Substitutions in a nanobody designed against a bacterial DUF192 domain-containing protein

Target, a bacterial DUF192 domain-containing protein: MTMRFDAVVSVRFLQSAEGGRRTDIVGQVYACPLFVAGRVFACRVLLQEGRAVLGESYELPVAFLFPEDALAVANVGEGVSLWEGRTIARGRILRVAWRRLQE

Starting nanobody, numbered sequentially along the chain: QVQLQESGGGLEQPGGSLRLSCATSGVTSSIFAIGWYRQAPGKQRELVATFLIGGITHYADFVEGRFTISRDNAKNTVYLQMNGLRPEDTAVYYCHAMAYNPGGSGNKEYWGQGTQVTVSS

A model of the two together, with the target as the first chain:
């Protein structure tokens, strides 16, 4: 794939009983707010398997709409959550792309 | 299920102003980010500004304080106020929305058809 990604997150999608989604996510690209360090950023995540199953964990590439703003606070190990008006997944930043390495 | 309709483009002189409008319809409550991209001839489409949930706004560095994004909830319309226009701002401006996908089907992003902004050199 020639798509650029700014970070990789490791997240578990919450079960419905935990307040998560009612159904699995289906699709290769999923857009949502991402919370990190008390801040919110719009992003796209890549679902390489074409879905995210509730209760399961995934390592997801993330592309931010404004990557410089997001990467200023998105340090490795920092807690993250994905949102659909409420938390639907929780985890941590695994990797971040350096500007030089993106080239 | 979201439709975006841009208007307000036109021809301006350097230093002039324009206000772009993006009227939204359909399931607009699902939108968590809405904003503007632009594409000049021979260039890649580039993000200009975004209005995010919680009233948070972001701008590309090239905006340099000249543009302001705002929302009128009563009219379901997002505006881009463009001041201090330069020839480099000449482009087709596209409204773009990102929406929650609670049904789990694919990426829920929407684009308008674009409105032309031309700033004479």
């Amino acid at each position: 794939m020639t798509m650029r990604f700014d970070a990789v997150v490791s997240v578990r999608f919450l079960q419905s009983a935990e307040g998560g989604r009612r159904t699995d996510i289906v699709g290769q690209v999923y857009a949502c707010p991402l919370f990190v360090a008390g801040r919110v950023f719009a992003c796209r995540v890549l679902l390489q398997e074409g879905r995210a199953v509730l209760g399961e964990s995934y390592e997801l590439p993330v592309a931010f709409l404004f990557p410089e703003d997001a990467l200023a606070v998105a340090n490795v190990g920092e807690g993250v959550s994905l949102w659909e008006g409420r938390t639907i997944a929780r985890g941590r930043i695994l990797r971040v792309a350096w500007r030089r390495l993106q080239e | 299920q979201v439709q975006l309709q841009e208007s307000g483009g036109g021809l301006e002189q350097p230093g002039g102003s324009l206000r772009l409008s993006c009227a939204t319809s359909g399931v607009t409550s699902s939108i968590f980010a809405i904003g503007w991209y632009r594409q000049a001839p021979g260039k890649q489409r580039e993000l200009v500004a975004t209005f995010l949930i919680g009233g948070i706004t972001h701008y590309a560095d090239f905006v340099e304080g000249r543009f302001t994004i705002s929302r009128d909830n009563a009219k379901n319309t997002v505006y881009l106020q463009m001041n201090g226009l330069r020839p480099e701002d000449t482009a087709v401006y596209y409204c773009h929305a990102m929406a929650y996908n609670p049904g789990g089907s694919g990426n829920k992003e929407y684009w308008g058809q674009g409105t032309q902004v031309t700033v004479s050199s």

Every gain, loss and lack of change described here, like every structure, was computed rather than measured.

The first trial combined Phe32Ile in the binder's CDR1 with Ser105Thr in CDR3, and predicted binding was greatly reduced. Phe32 had rested against target Ala31, Cys32 and Pro33, whereas Ser105 had only grazed target Val26. The variant could not be placed reliably on the target. Loss of the aromatic ring seemed the likelier cause, although neither substitution was tested alone.

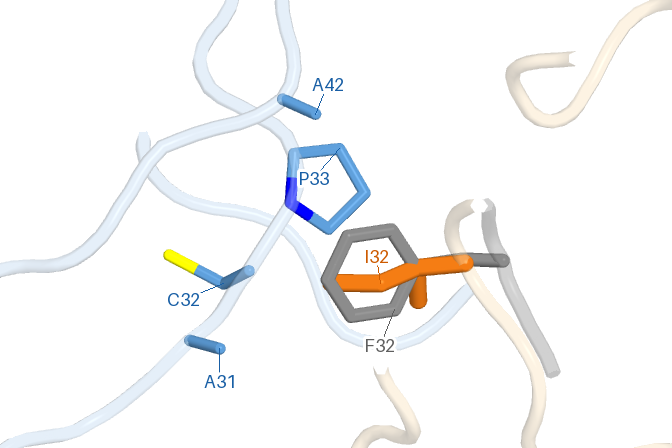
Phe32Ile overlaid on the starting pose, with the old side chain gray, the new one orange and target Ala31, Cys32, Pro33 and Ala42 blue. In every panel, a dashed line is a polar contact in that particular model; the text counts only contacts that most of the models share.

Pro102Asp, in CDR3, reduced predicted binding relative to the starting design, which remained the current lead. Proline had formed a backbone hydrogen bond to target Arg21, but aspartate scarcely reached that residue despite its complementary charge. Binder His58 also lost its packing against target Asp69.

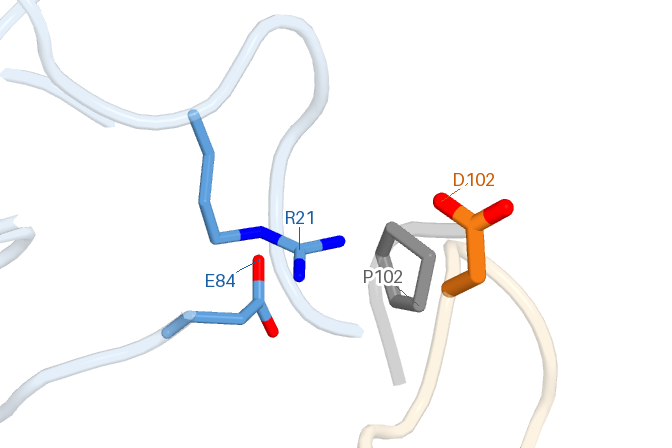
Pro102Asp with target Arg21 and Glu84.

Met98Tyr, also in CDR3, caused a large reduction in predicted binding. The flexible methionine had lain against target Arg44 and Leu65, and with tyrosine no dependable arrangement of the complex emerged. A rigid aromatic ring may have been too bulky for this site.

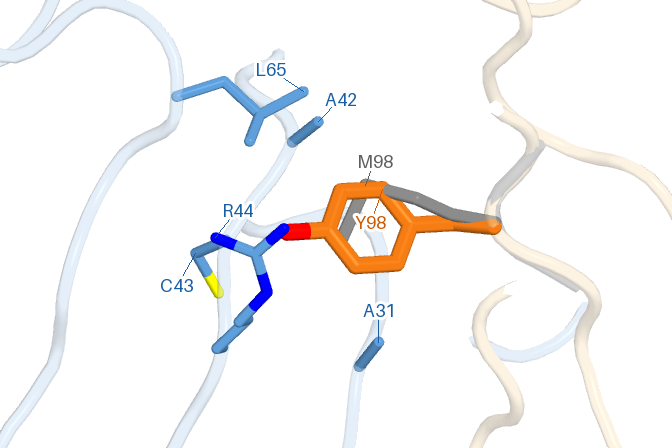
Met98Tyr overlaid on the starting pose, with target Ala31, Arg44 and Leu65.

His58Arg in CDR2 was tried with Gly104Ser in CDR3, and predicted binding was reduced. Arginine kept the histidine's contacts with target Phe66 and Asp69 and added a salt bridge to the latter. However, binder Leu52 lost its packing against target Val40, Phe41 and Ala42, and position 104 exchanged a backbone hydrogen bond with target Val26 for one to Arg21. The new charge pair apparently did not offset these changes.

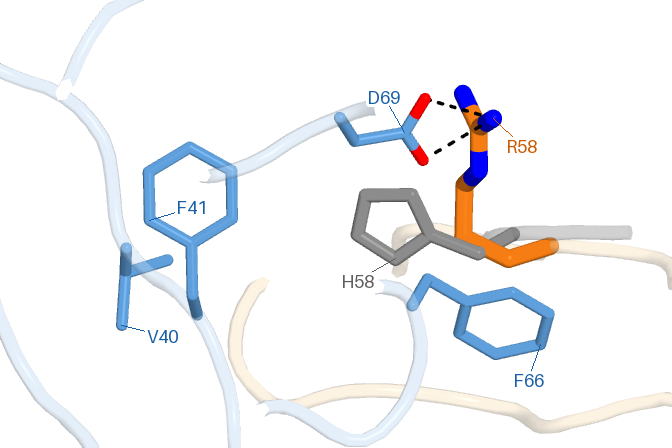
His58Arg with target Val40, Phe41, Phe66 and Asp69.

Gly104Ser on its own reduced predicted binding. Its backbone hydrogen bond again moved from target Val26 to Arg21, and binder Pro102 lost its bond to that arginine. Glycine adopts backbone angles that are costly for other residues, so it may have allowed a better loop shape.

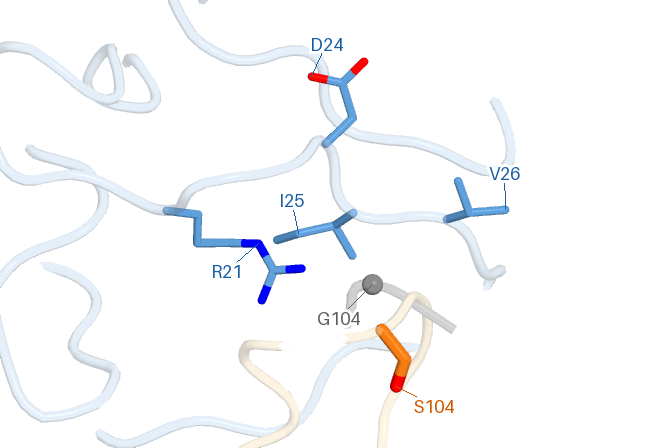
Gly104Ser with target Arg21, Asp24, Ile25 and Val26.

With Gly106Pro, further along CDR3, predicted binding was reduced. Glycine had hydrogen-bonded to target Val26, backbone to backbone. Proline, which lacks an amide hydrogen, instead leaned on target Val26 and Gly27, while binder Asn101 and Pro102 lost their bonds to target Arg21. The added packing was probably a poor exchange for this backbone bonding.

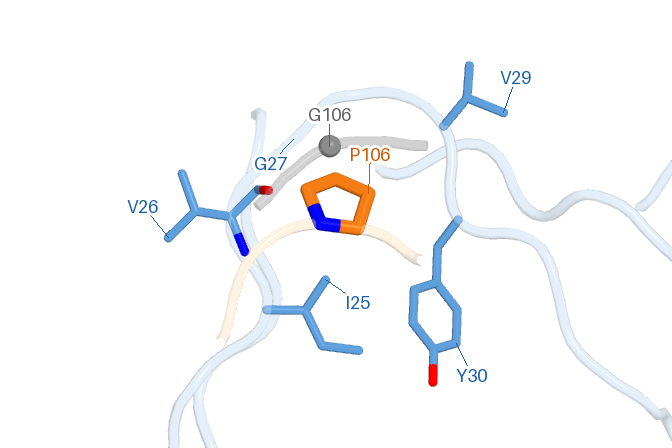
Gly106Pro with target Val26, Gly27, Val29 and Tyr30.

Asn101Val reduced predicted binding. The asparagine had packed against target Tyr30 and bonded through its backbone to target Arg21, which valine only brushed. Binder Gly104 gained a bond to Arg21, but Pro102 and Gly106 lost theirs to the target, suggesting that the substitution had unsettled much of CDR3.

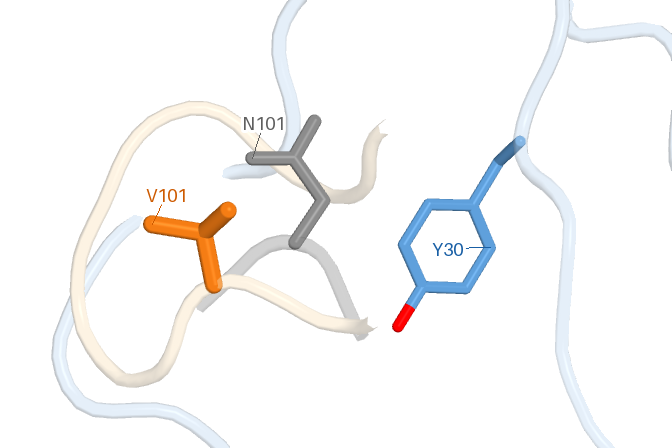
Asn101Val with target Tyr30.

The next trial introduced Tyr100Trp in CDR3, and predicted binding was reduced. Tyrosine had contacted target Pro33 and Glu84. Tryptophan extended this to target Trp83 and Gly85 and hydrogen-bonded to the Trp83 backbone, but neighboring binder Asn101 lost its bond to target Arg21. The larger ring may have made its extra contacts at the expense of the loop's fit.

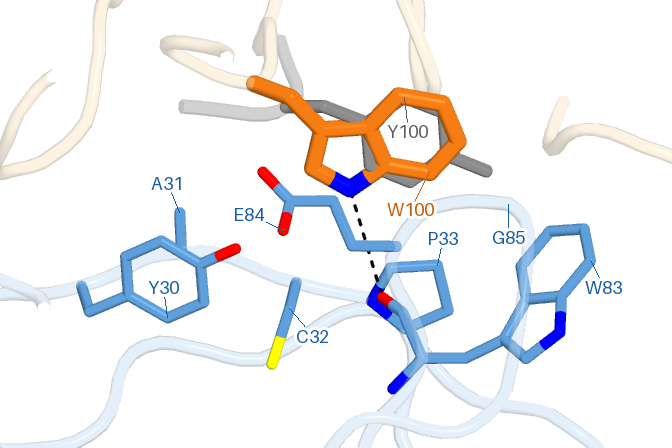
Tyr100Trp with target Pro33, Trp83, Glu84 and Gly85.

Tyr100Phe improved predicted binding, and this variant became the current lead. Phenylalanine retained the contacts with target Pro33 and Glu84 and also reached Trp83, with no loss elsewhere. Because it differs from tyrosine only in lacking the hydroxyl, a plain ring probably settled more easily against the nonpolar faces of the target's proline and tryptophan.

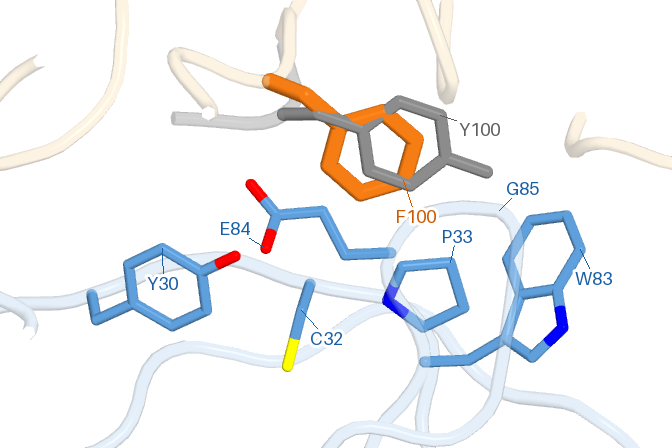
Tyr100Phe with target Pro33, Trp83, Glu84 and Gly85.

Ile53Val in CDR2 and Met98Leu in CDR3 together improved predicted binding, and both were carried forward with Phe100. Valine kept the isoleucine's contact with target Trp83 but not with Pro33. Leucine only skimmed target Ala31, Arg44 and Leu65, whereas methionine had packed against Arg44 and Leu65. The lighter contacts did not explain the gain, and neither substitution could be credited separately.

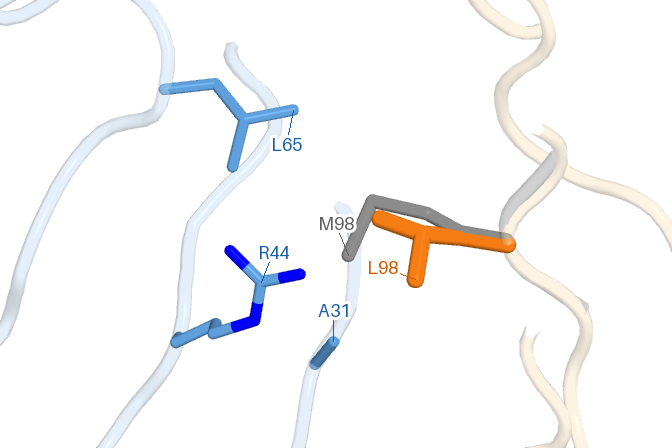
Met98Leu with target Ala31, Arg44 and Leu65.

Phe100Tyr restored the original residue in this new background and reduced predicted binding. Tyrosine hydrogen-bonded to the backbone of target Gly85 and stayed against Pro33 and Glu84, but lost the packing that phenylalanine now had with target Cys32 and Trp83. In both backgrounds, nonpolar packing appeared to be worth more than the hydroxyl, and Phe100 was retained.

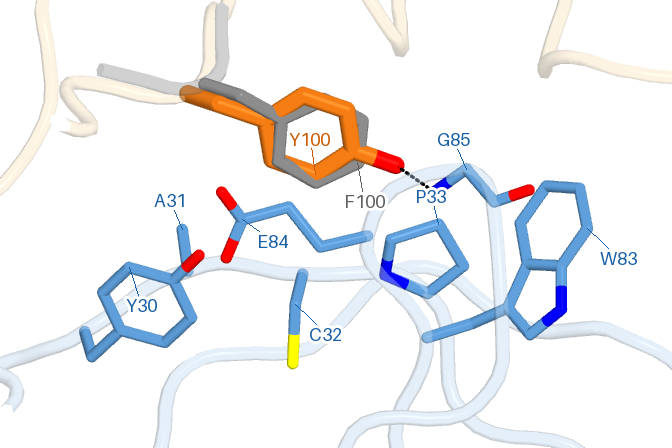
Phe100Tyr with target Cys32, Pro33, Trp83, Glu84 and Gly85.

When Pro102Asp was repeated on the current lead, predicted binding was essentially unchanged, and the substitution was not kept. Proline by then made only glancing contact with target Arg21, Thr23 and Glu84, and aspartate made no lasting contact. Unlike in the starting design, there was no hydrogen bond to lose here, which may explain the milder result.

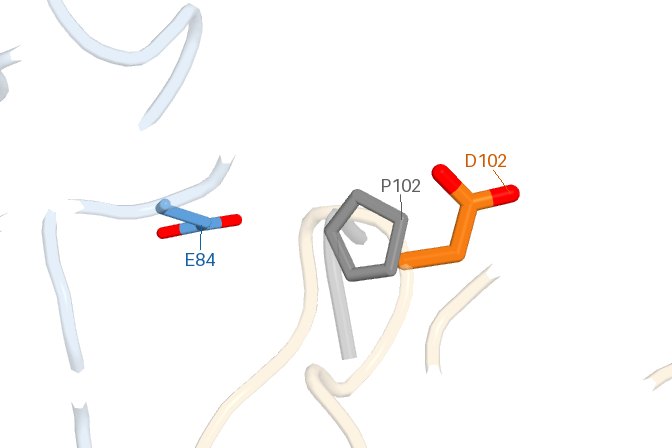
Pro102Asp with target Glu84.

Leu98Trp sharply reduced predicted binding. In place of leucine's light contacts, tryptophan pressed against target Ala31, Ala42, Cys43, Arg44 and Leu65, while binder His58 lost its contact with target Asp69. Together with the earlier tyrosine result, this suggested that a large ring at position 98 interfered with the seating of the rest of the binder.

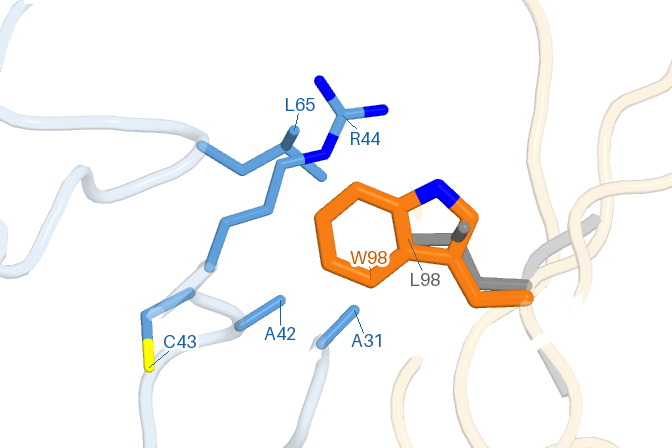
Leu98Trp with target Ala31, Ala42, Cys43, Arg44 and Leu65.

Leu98Asp was paired with Pro102Asn, and predicted binding was greatly reduced. Asp98 formed a salt bridge with target Arg44, and Asn102 lost the proline's faint contacts. Since position 102 had just tolerated aspartate, the cost of shielding a charge from water near target Ala31 and Leu65 was a plausible cause, though the trial did not isolate it.

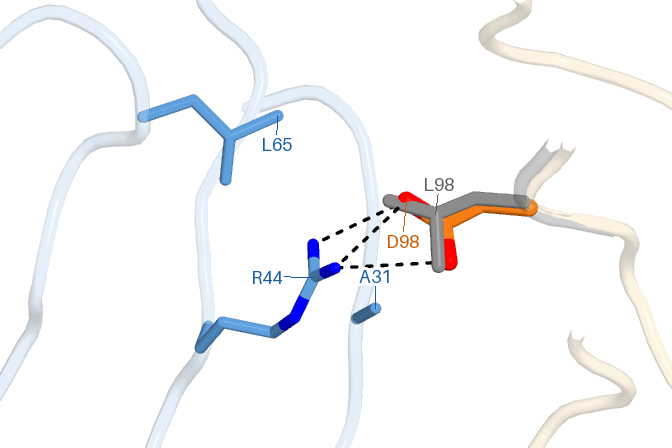
Leu98Asp with target Ala31, Arg44 and Leu65.

With Ser105Val in CDR3, predicted binding was improved, and the variant became the current lead. Serine had hardly met target Val26, whereas valine packed against it. Matching a small hydrophobic side chain to a hydrophobic target residue probably accounted for the gain, which came even though binder Asn107 lost a contact with target Tyr30.

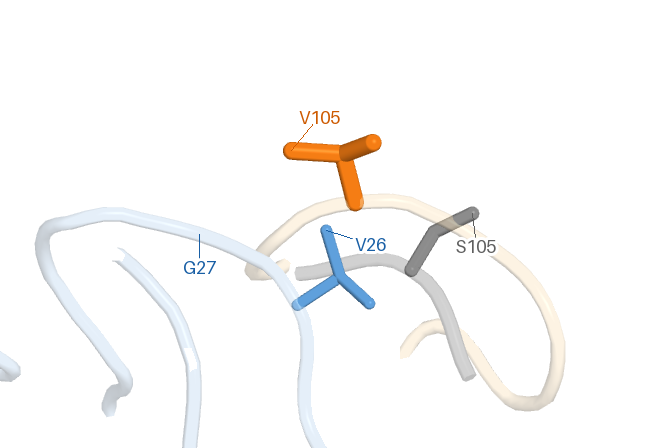
Ser105Val with target Val26 and Gly27.

Leu52Gln, in CDR2, produced a large reduction in predicted binding. Leucine had covered Val40, Phe41 and Ala42 on a target strand, and the glutamine variant's position on the target was uncertain. A polar amide was probably a poor match for this hydrophobic stretch, despite its broadly similar size.

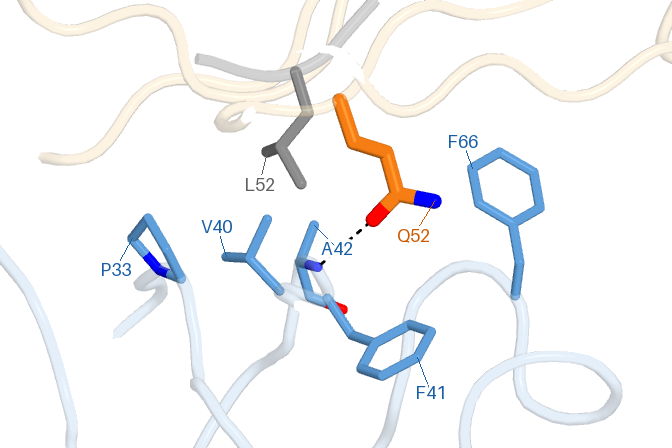
Leu52Gln overlaid on the current lead's pose, with target Val40, Phe41 and Ala42.

Val53Ile and Glu109Asp, made together, reduced predicted binding. Isoleucine contacted target Pro33 and Trp83, as valine by then also did, and the shorter aspartate in CDR3 preserved the salt bridge to target Arg44. Binder Asn107 regained its contact with target Tyr30. These contacts neither explained the reduction nor showed which substitution caused it.

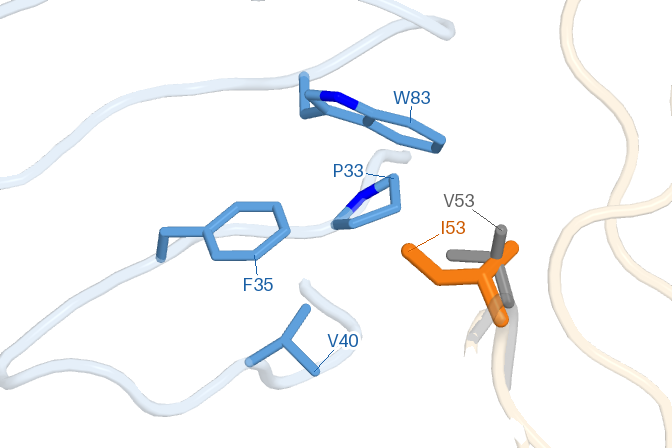
Val53Ile with target Pro33, Phe35, Val40 and Trp83.

After Gly104Tyr, predicted binding was greatly reduced. Glycine had only a marginal contact with target Val26 in the current lead, and tyrosine found no stable partner, so direct contacts explained little. As with serine at this position, adding a side chain may have disfavored the loop conformation that glycine allowed.

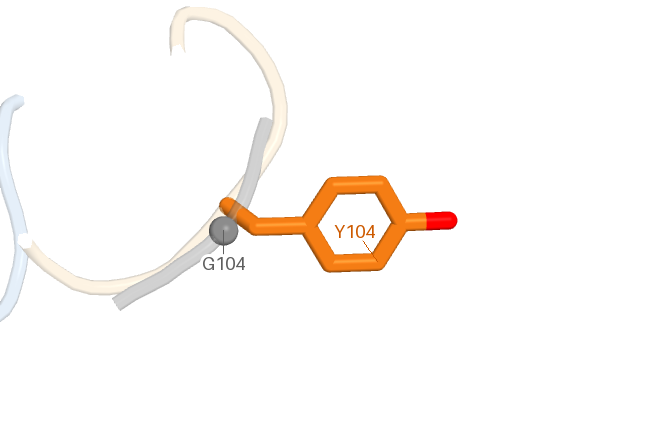
Gly104Tyr, with no target residue near enough to be drawn.

Phe32Leu combined with Asn107Glu strongly reduced predicted binding. Phe32 had packed against target Ala31, Cys32 and Pro33, and Asn107 had both touched Ala31 and hydrogen-bonded to its backbone. No reliable pose was obtained for the variant. The result resembled that of the first trial and was consistent with a need for the aromatic ring, but either substitution could have been responsible.

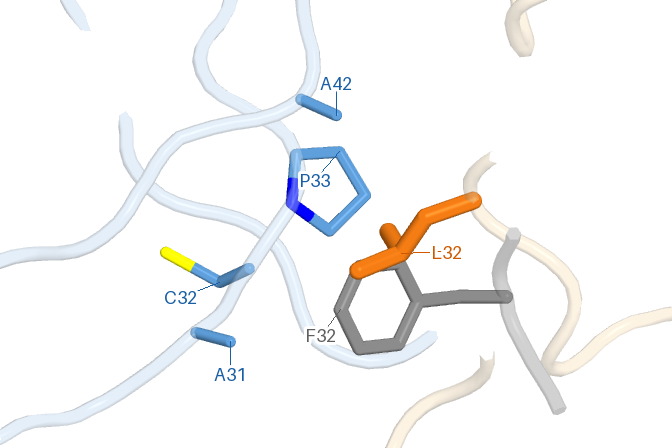
Phe32Leu with target Ala31, Cys32, Pro33 and Ala42.

The best design overall carried Ile53Val, Met98Leu, Tyr100Phe and Ser105Val. Its interface was modelled with confidence, and its predicted binding was greatly improved over that of the starting design.

Final nanobody: QVQLQESGGGLEQPGGSLRLSCATSGVTSSIFAIGWYRQAPGKQRELVATFLVGGITHYADFVEGRFTISRDNAKNTVYLQMNGLRPEDTAVYYCHALAFNPGGVGNKEYWGQGTQVTVSS

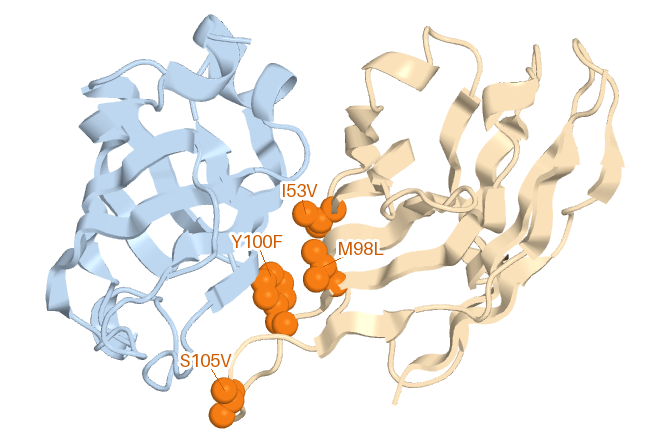
The whole final complex, with the target pale blue, the binder pale orange and the side chains that differ from the start as orange spheres.

Overall, the predictions favored nonpolar side chains closely matched in size to the target's hydrophobic surfaces. The clearest preferences were for binder Phe100 against target Cys32, Pro33, Trp83 and Glu84, binder Leu52 against target Val40, Phe41 and Ala42, and binder Val105 against target Val26. Binder Val53, beside target Pro33 and Trp83, and the lightly contacting Leu98 were favored as a pair. The aromatic ring of binder Phe32, on target Ala31 to Pro33, also appeared important, although it was only replaced alongside another substitution.

Around this core, the favored design kept glycine at binder positions 104 and 106, with the latter bonded to the backbone of target Val26. It also had the hydrogen bond from binder Asn107 to target Ala31 and the salt bridge from binder Glu109 to target Arg44, while binder Leu47, Thr50 and His58 lay against target Phe66. These supporting side chains were not tested individually.

The predictions disfavored large rings and probably a negative charge at binder position 98, a polar residue at 52, tyrosine or tryptophan at 100, valine at 101, and replacement of either Gly104 or Gly106. Added contacts, hydrogen bonds and salt bridges were unreliable guides, since several variants gained them while predicted binding was reduced.